# Editing a nanobody against a Pseudomonas needle co-chaperone

The starting design was a nanobody set against the helices of an EscG/YscG/SsaH family type III secretion system needle protein co-chaperone from Pseudomonas. All structures and outcomes here were computed, and none was measured in an assay.

Target sequence: MNFNYQEMLRIIRSASFNDEMASELLLELGRHAPACDLAYRFLDIAGHMSAEAKSLAALYQPMAAEKVSSPRN

Starting design: QVQLQESGGGLVQAGGSLRLSCAASGITVSGNRMAWYRQTPGKQRERIAIILRLGLTNYVDSVKGRFTISRDDAKNTMYLQMNSLIPEDTAVYYCNLLEIDGGLIIEFWGRGTQVTVSS

A model of the two together, with the target as the first chain:
């Protein structure tokens, strides 16, 4: 098995950061959008991405707490 | 009931330092995305520092290297350490927290604290 637990943790953490920063950008675009239908589209995507970032963070936390007990290769 | 209360603002001479605090009740600061905004009269509120759910921080260029955002879980408080202050930093500073509930973004704001930097 070429699965790397520490690399997986790094990817999950990075994905959470990326989704959250993208959500922040979409929120800003939604706040300044010139039309209501466009604003709703930005805010809707921002909400989904923020929820995804929260889910990834919730996955990361217990996995990171287990890293000391991970198998040694 | 969620409340955010800023403190630590005031008058300071250029080159000085201040530490702003944002005490939270009804919600934890640990593990939540929080930010500091500032606003000068006649301008839009600007996000100057952000701390993400897993602790990544980011700053606008005008404060990078001078300001530091952090969280203290034990005190349920977010901070903004402001060093090397310049008159352009004069503004009302606001604490902001985002909660996400089923894809719905809910924003919480403090009432703001005035920072005035004299030349």
């Amino acid at each position: 098995m070429n699965f790397n637990y520490q690399e997986m943790l790094r990817i999950i953490r990075s994905a959470s950061f990326n989704d959250e920063m993208a959500s922040e950008l979409l929120l800003e675009l939604g706040r300044h959008a010139p039309a209501c239908d466009l604003a709703y589209r930005f805010l809707d995507i921002a909400g989904h991405m923020s929820a995804e970032a929260k889910s990834l963070a919730a996955l990361y936390q217990p996995m990171a707490a287990e890293k000391v007990s991970s198998p040694r290769n | 009931q969620v409340q955010l209360q800023e403190s630590g603002g005031g008058l300071v001479q250029a080159g000085g330092s201040l530490r702003l605090s944002c005490a939270a009740s009804g919600i934890t600061v640990s593990g939540n995305r929080m930010a500091w905004y500032r606003q000068t009269p006649g301008k839009q509120r600007e996000r100057i520092a952000i701390i993400l759910r897993l602790g990544l921080t980011n700053y606008v260029d005008s404060v990078k290297g001078r300001f530091t955002i952090s969280r203290d879980d034990a005190k349920n408080t977010m901070y903004l350490q402001m060093n090397s202050l310049i008159p352009e930093d004069t503004a009302v500073y606001y604490c902001n927290l985002l909660e996400i509930d089923g894809g719905l973004i809910i924003e919480f704001w403090g009432r703001g604290t005035q920072v005035t930097v004299s030349s």

Residues are numbered sequentially along each chain, without an antibody scheme.

In the binder's CDR2 loop, Leu52, Leu54 and Leu56 gathered around target Phe17, while in CDR3, Ile100 and Ile105 lay over target Gly47 and Ser50. Salt bridges joined binder Arg33 and Arg47 to target Glu24, binder Arg53 to target Glu20, and binder Glu107 to target Arg31. From the binder's framework, Tyr37 and Gln44 hydrogen-bonded to target Arg31 and His32, respectively.

## CDR3 and the helix around target Gly47

R33K/I100K/I105R ranked far worse than the starting design and could not be placed reliably on the target. Both isoleucines had covered small target residues, where burying charged side chains was probably costly.

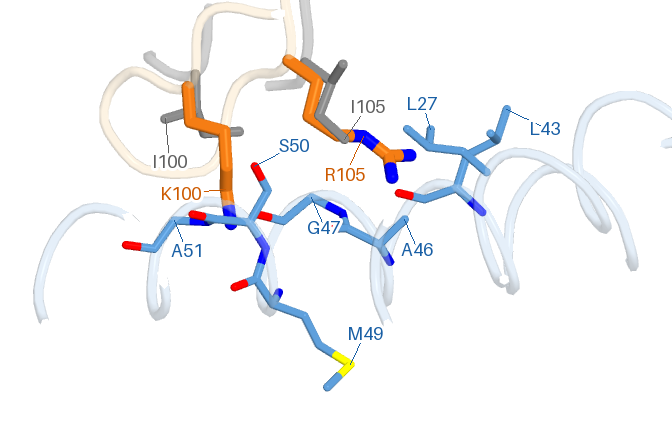
I105R and I100K are laid onto the earlier pose near target Leu27, Gly47 and Ala51, with old side chains gray, new ones orange and target residues blue. In every panel, a dashed line is a polar contact in that particular model; the description keeps to bonds found in a majority of the models.

L56P/I100F/G103Q was predicted to impair binding. Binder Pro56 still met target Phe17, but Phe100 lost the packing on target Ser50, and Gln103 gave up glycine's light contact with the helix. The framework hydrogen bond to target His32 also disappeared.

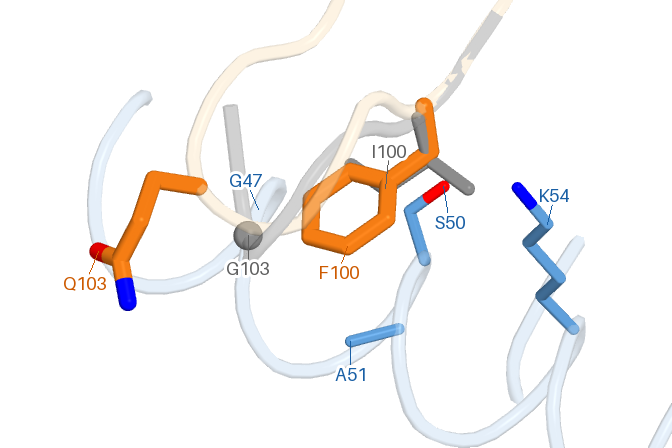
I100F and G103Q are shown with target Gly47, Ser50, Ala51 and Lys54.

G103K/I105Q/E107Y ranked far worse, with no dependable pose. It made the binder's contact with target Leu27 polar and removed the acidic partner of target Arg31, and either change could have contributed.

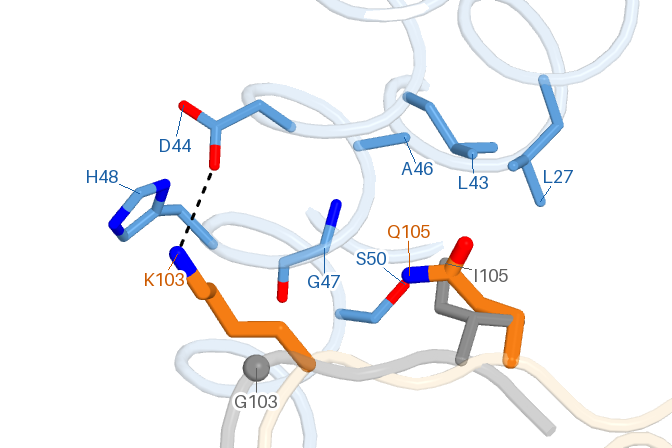
I105Q and G103K appear beside target Leu27, Gly47 and His48.

## CDR2 and the patch around target Phe17

L54Y/I100Q/G103D was predicted to impair binding greatly, and its placement was uncertain. Binder Leu54 had sat among target Arg13, Phe17, Ala57, Tyr60 and Gln61. Tyrosine may have fitted poorly there, though CDR3 also became more polar.

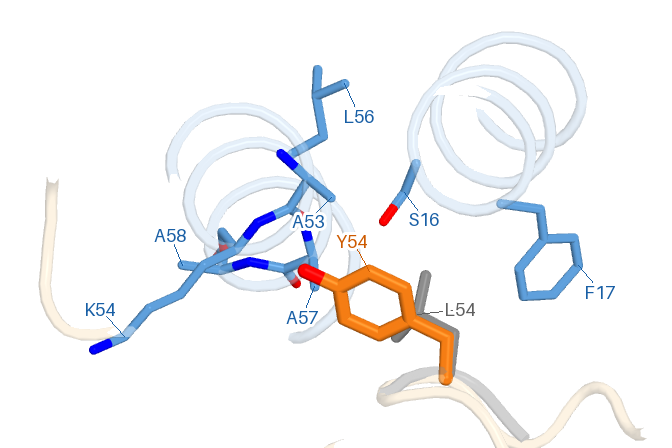
L54Y is laid onto the earlier pose near target Phe17 and Ala57.

The mutant L54W/L56W/G103E ranked far worse and yielded no trustworthy complex. Tryptophans in place of the leucines could have crowded target Phe17.

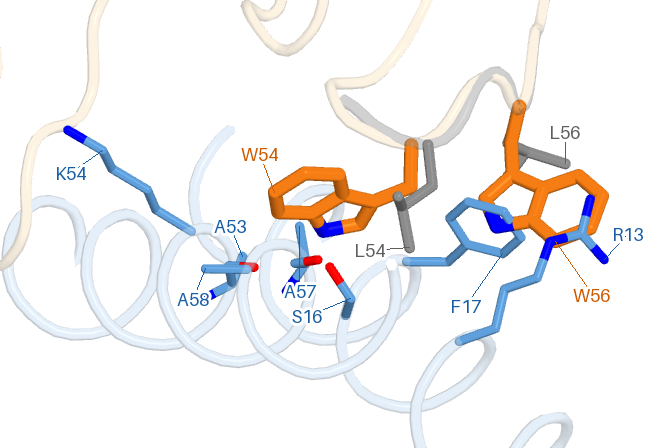
L54W and L56W are overlaid on the earlier pose beside target Arg13, Phe17 and Ala57.

With L52I/L54R/L56I, the design again ranked far worse and had no reliable pose. The binder's leucine cluster was replaced, and its new Arg54 may have been repelled by target Arg13.

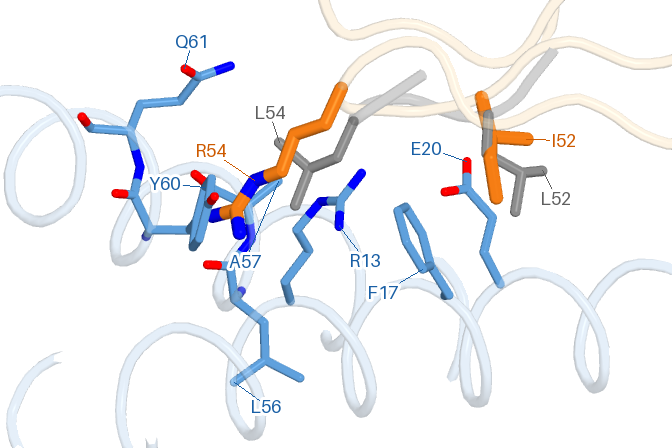
L54R and L52I are laid onto the earlier pose near target Arg13, Phe17 and Tyr60.

## The charged contacts and neighboring packing

R33T/I100F/E107R ranked far worse. No pose was secure enough to interpret, but the edits removed a positive partner of target Glu24 and reversed the charge facing target Arg31, both plausible penalties.

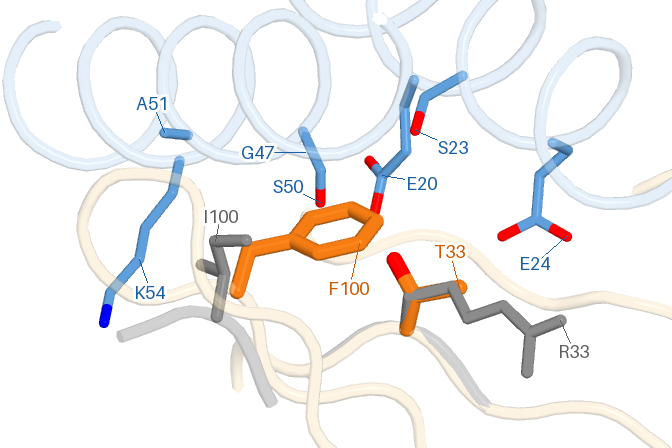
I100F and R33T are overlaid on the earlier pose with target Glu24, Ser50 and Lys54.

L52F/L98I/E107K was predicted to impair binding. Binder Phe52 added contact with target Glu24, Ile98 stayed marginal, and Arg33 gained hydrogen bonds. However, binder Lys107 made no salt bridge to target Arg31, and the hydrogen bonds from binder Tyr37, Gln44 and Arg53 to target Arg31, His32 and Ser50 were lost. The losses apparently outweighed the gains.

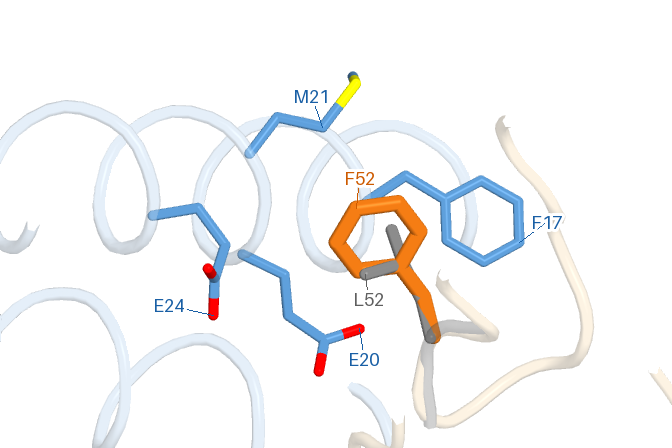
L52F is shown with target Phe17, Glu20, Met21 and Glu24.

G55E/L56F/I105L ranked worse. Binder Phe56 gained target Arg13, but Glu55 found no lasting partner and Leu54 left target Phe17. Binder Leu105 lost the isoleucine's contacts with target Leu27 and Ser50, suggesting that shape mattered there as well as hydrophobicity.

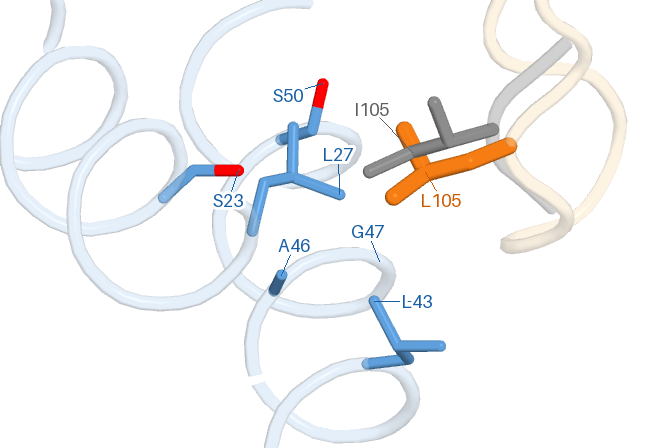
I105L appears with target Leu27, Ala46, Gly47 and Ser50.

## CDR2 between target Glu20 and Ala57

R53Y/G55S/L56Q ranked better and became the best design so far, so all three edits were carried forward. Binder Tyr53 gave up the salt bridge to target Glu20 but kept the backbone hydrogen bond to it and the hydrogen bond to target Ser50, and it added packing on target Ala53. Binder Gln56 reached target Arg13 as well as Phe17, while Ser55 made no stable contact.

Tyrosine's ring and hydroxyl may suit this partly polar surface, although no edit was isolated. The gain came even though binder Leu54 left target Phe17, and binder Ile100 lost target Gly47 and its backbone hydrogen bond to target Lys54.

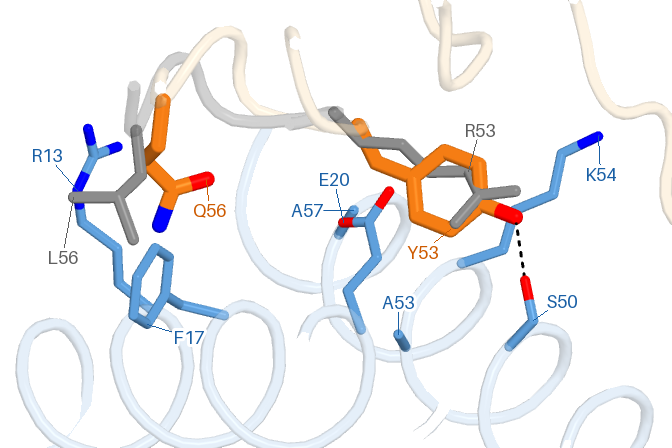
R53Y and L56Q are shown with target Arg13, Phe17, Glu20 and Ala53.

I50Y/Y53R/L54I ranked far worse than the new best and could not be placed with confidence. Arginine at binder position 53 had been compatible with the starting pose, so suspicion fell more on the bulky binder Tyr50 near target Glu24, or on the altered branching at position 54.

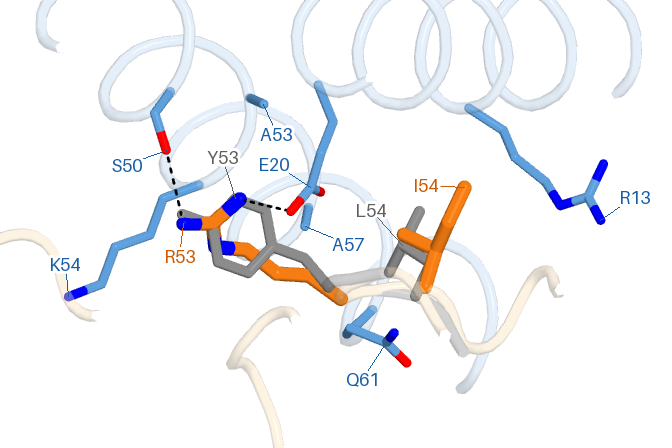
Y53R and L54I appear beside target Arg13, Glu20 and Ala57.

Y53D/L54F/N96T was predicted to impair binding greatly, leaving no credible pose. Binder Asp53 would have brought negative charge toward target Glu20, and Phe54 may have been too bulky for the leucine's site.

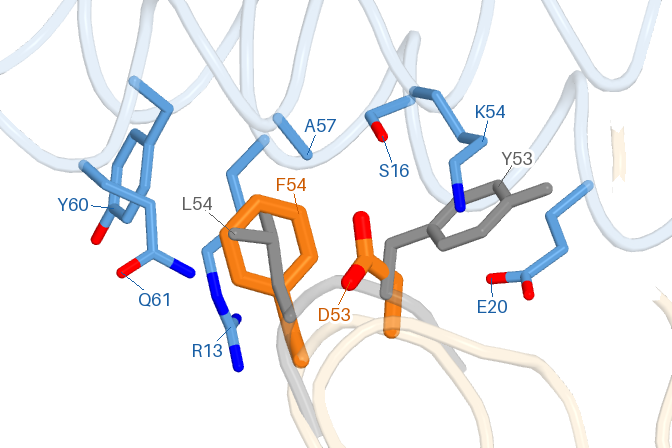
L54F and Y53D are shown with target Glu20, Ala57 and Tyr60.

N32R/L54Y/Q56V ranked far worse, and its position on the target was unresolved. A ring at binder position 54 was again a possible cause, as was placing binder Arg32 near target Lys54.

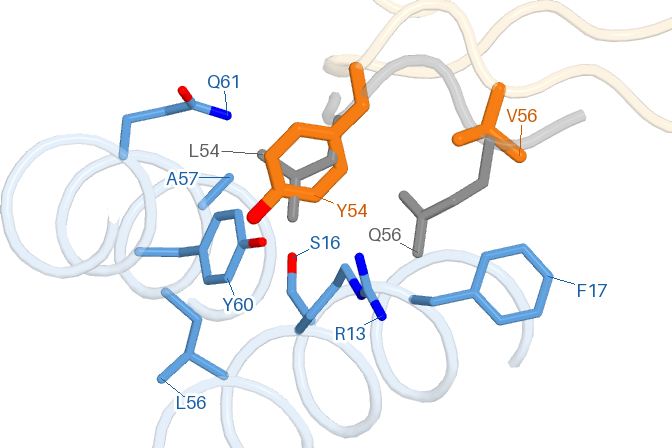
L54Y and Q56V appear with target Arg13, Phe17 and Tyr60.

The combination L52I/Y53F/I100L ranked worse. Binder Phe53 gained target Ala57 but lost the hydrogen bonds to target Glu20 and Ser50. Binder Ile52 let go of target Met21, while Leu100 added target Lys54. The extra packing may not have repaid the lost polar contacts.

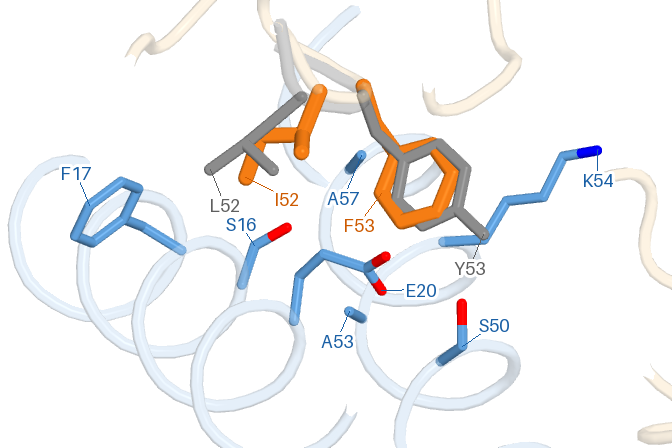
Y53F and L52I are shown beside target Phe17, Glu20 and Ser50.

## The surface from target Glu20 to His32

L52T/N58D/N96Y was predicted to improve binding, and its edits were kept in the best design so far. Binder Thr52 held target Phe17 and Glu20 but lost Met21, which binder Asp58 now only grazed. Binder Tyr96 brushed target Glu24, Leu27 and Arg31, where asparagine had made no lasting contact.

These contacts alone did not explain the gain. It may have been indirect, since binder Arg33 acquired packing and a salt bridge with target Glu20 and a hydrogen bond to target Ser23. Meanwhile binder Gln56 left target Arg13, and binder Tyr53 lost its hydrogen bond to target Ser50, which therefore seemed dispensable.

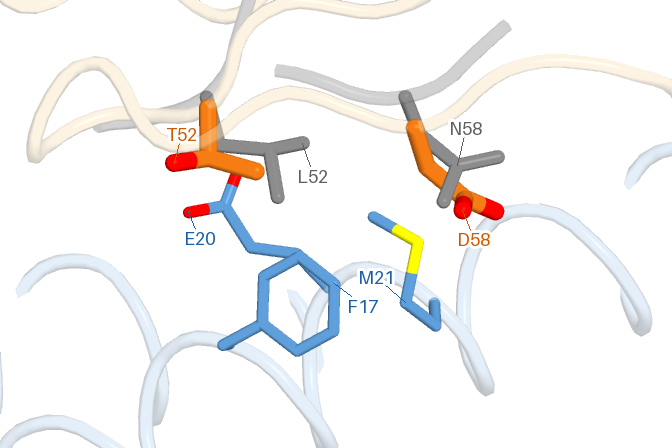
L52T and N58D are shown with target Phe17, Glu20 and Met21.

L54M/G103A/E107D ranked far worse than that design. Binder Met54 lost target Gln61, and Ala103 made no lasting contact. Binder Asp107 kept its charge but lost the salt bridge to target Arg31, perhaps because it was too short. The framework hydrogen bonds to target Arg31 and His32 also went, although binder Leu98 gained packing on target Leu27.

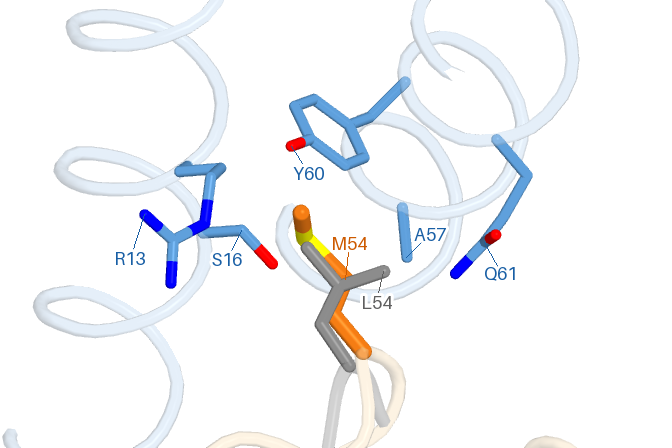
L54M appears with target Arg13, Ala57, Tyr60 and Gln61.

R33W/Y53D/E107Q was predicted to impair binding greatly and gave no reliable pose. It removed side chains that had formed salt bridges to target Glu20, Glu24 and Arg31 and put an acid near target Glu20, probably spoiling the charge match.

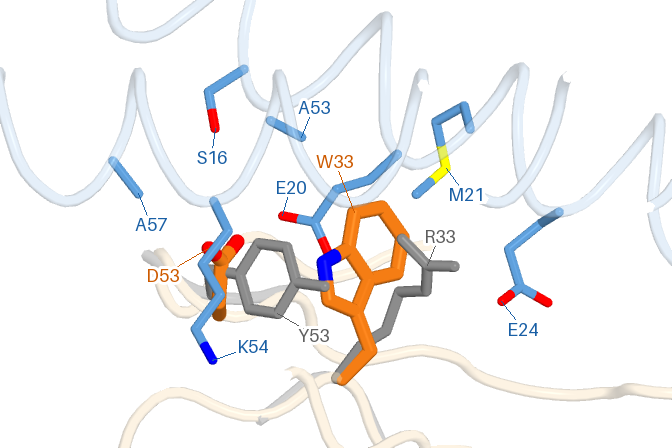
R33W and Y53D are laid onto the earlier pose near target Glu20, Glu24 and Lys54.

## The whole interface

The best design overall carried L52T/R53Y/G55S/L56Q/N58D/N96Y. It ranked far better than the start, and its interface was predicted with confidence.

Final design: QVQLQESGGGLVQAGGSLRLSCAASGITVSGNRMAWYRQTPGKQRERIAIITYLSQTDYVDSVKGRFTISRDDAKNTMYLQMNSLIPEDTAVYYCYLLEIDGGLIIEFWGRGTQVTVSS

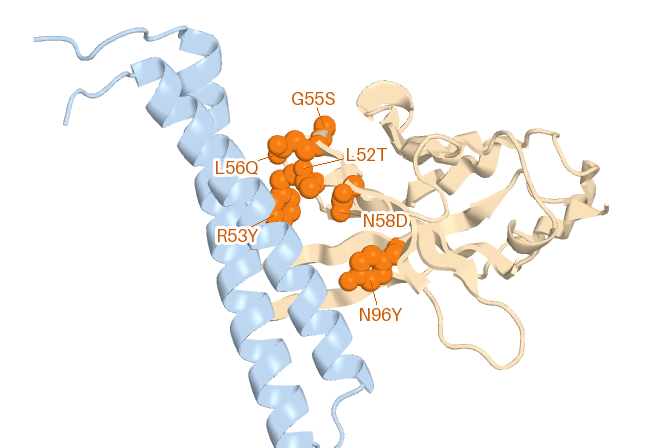
The final complex is shown with the target pale blue, the binder pale orange and side chains that differ from the start as orange spheres.

Every mutant combined several edits, so preferences at single positions are inferences. The predictions favored matched charges: binder Arg33 against target Glu20 and Glu24, binder Arg47 against target Glu24, and the full length of binder Glu107 against target Arg31, supported by framework Tyr37 and Gln44.

For packing, they favored branched aliphatic side chains, with binder Leu54 against target Ala57 and Tyr60, Ile100 over target Ser50 and Ala51, and Ile105 between target Leu27 and Gly47. Every mutant that changed one of these, or binder Gly103, ranked worse, even when the substitution was conservative.

The gains came with Tyr53 and polar neighbors in the binder's CDR2, along with Tyr96 in CDR3. The predictions argued against rings or charge at binder position 54, polar replacements for the CDR3 isoleucines, and like charges facing target Glu20 or Arg31.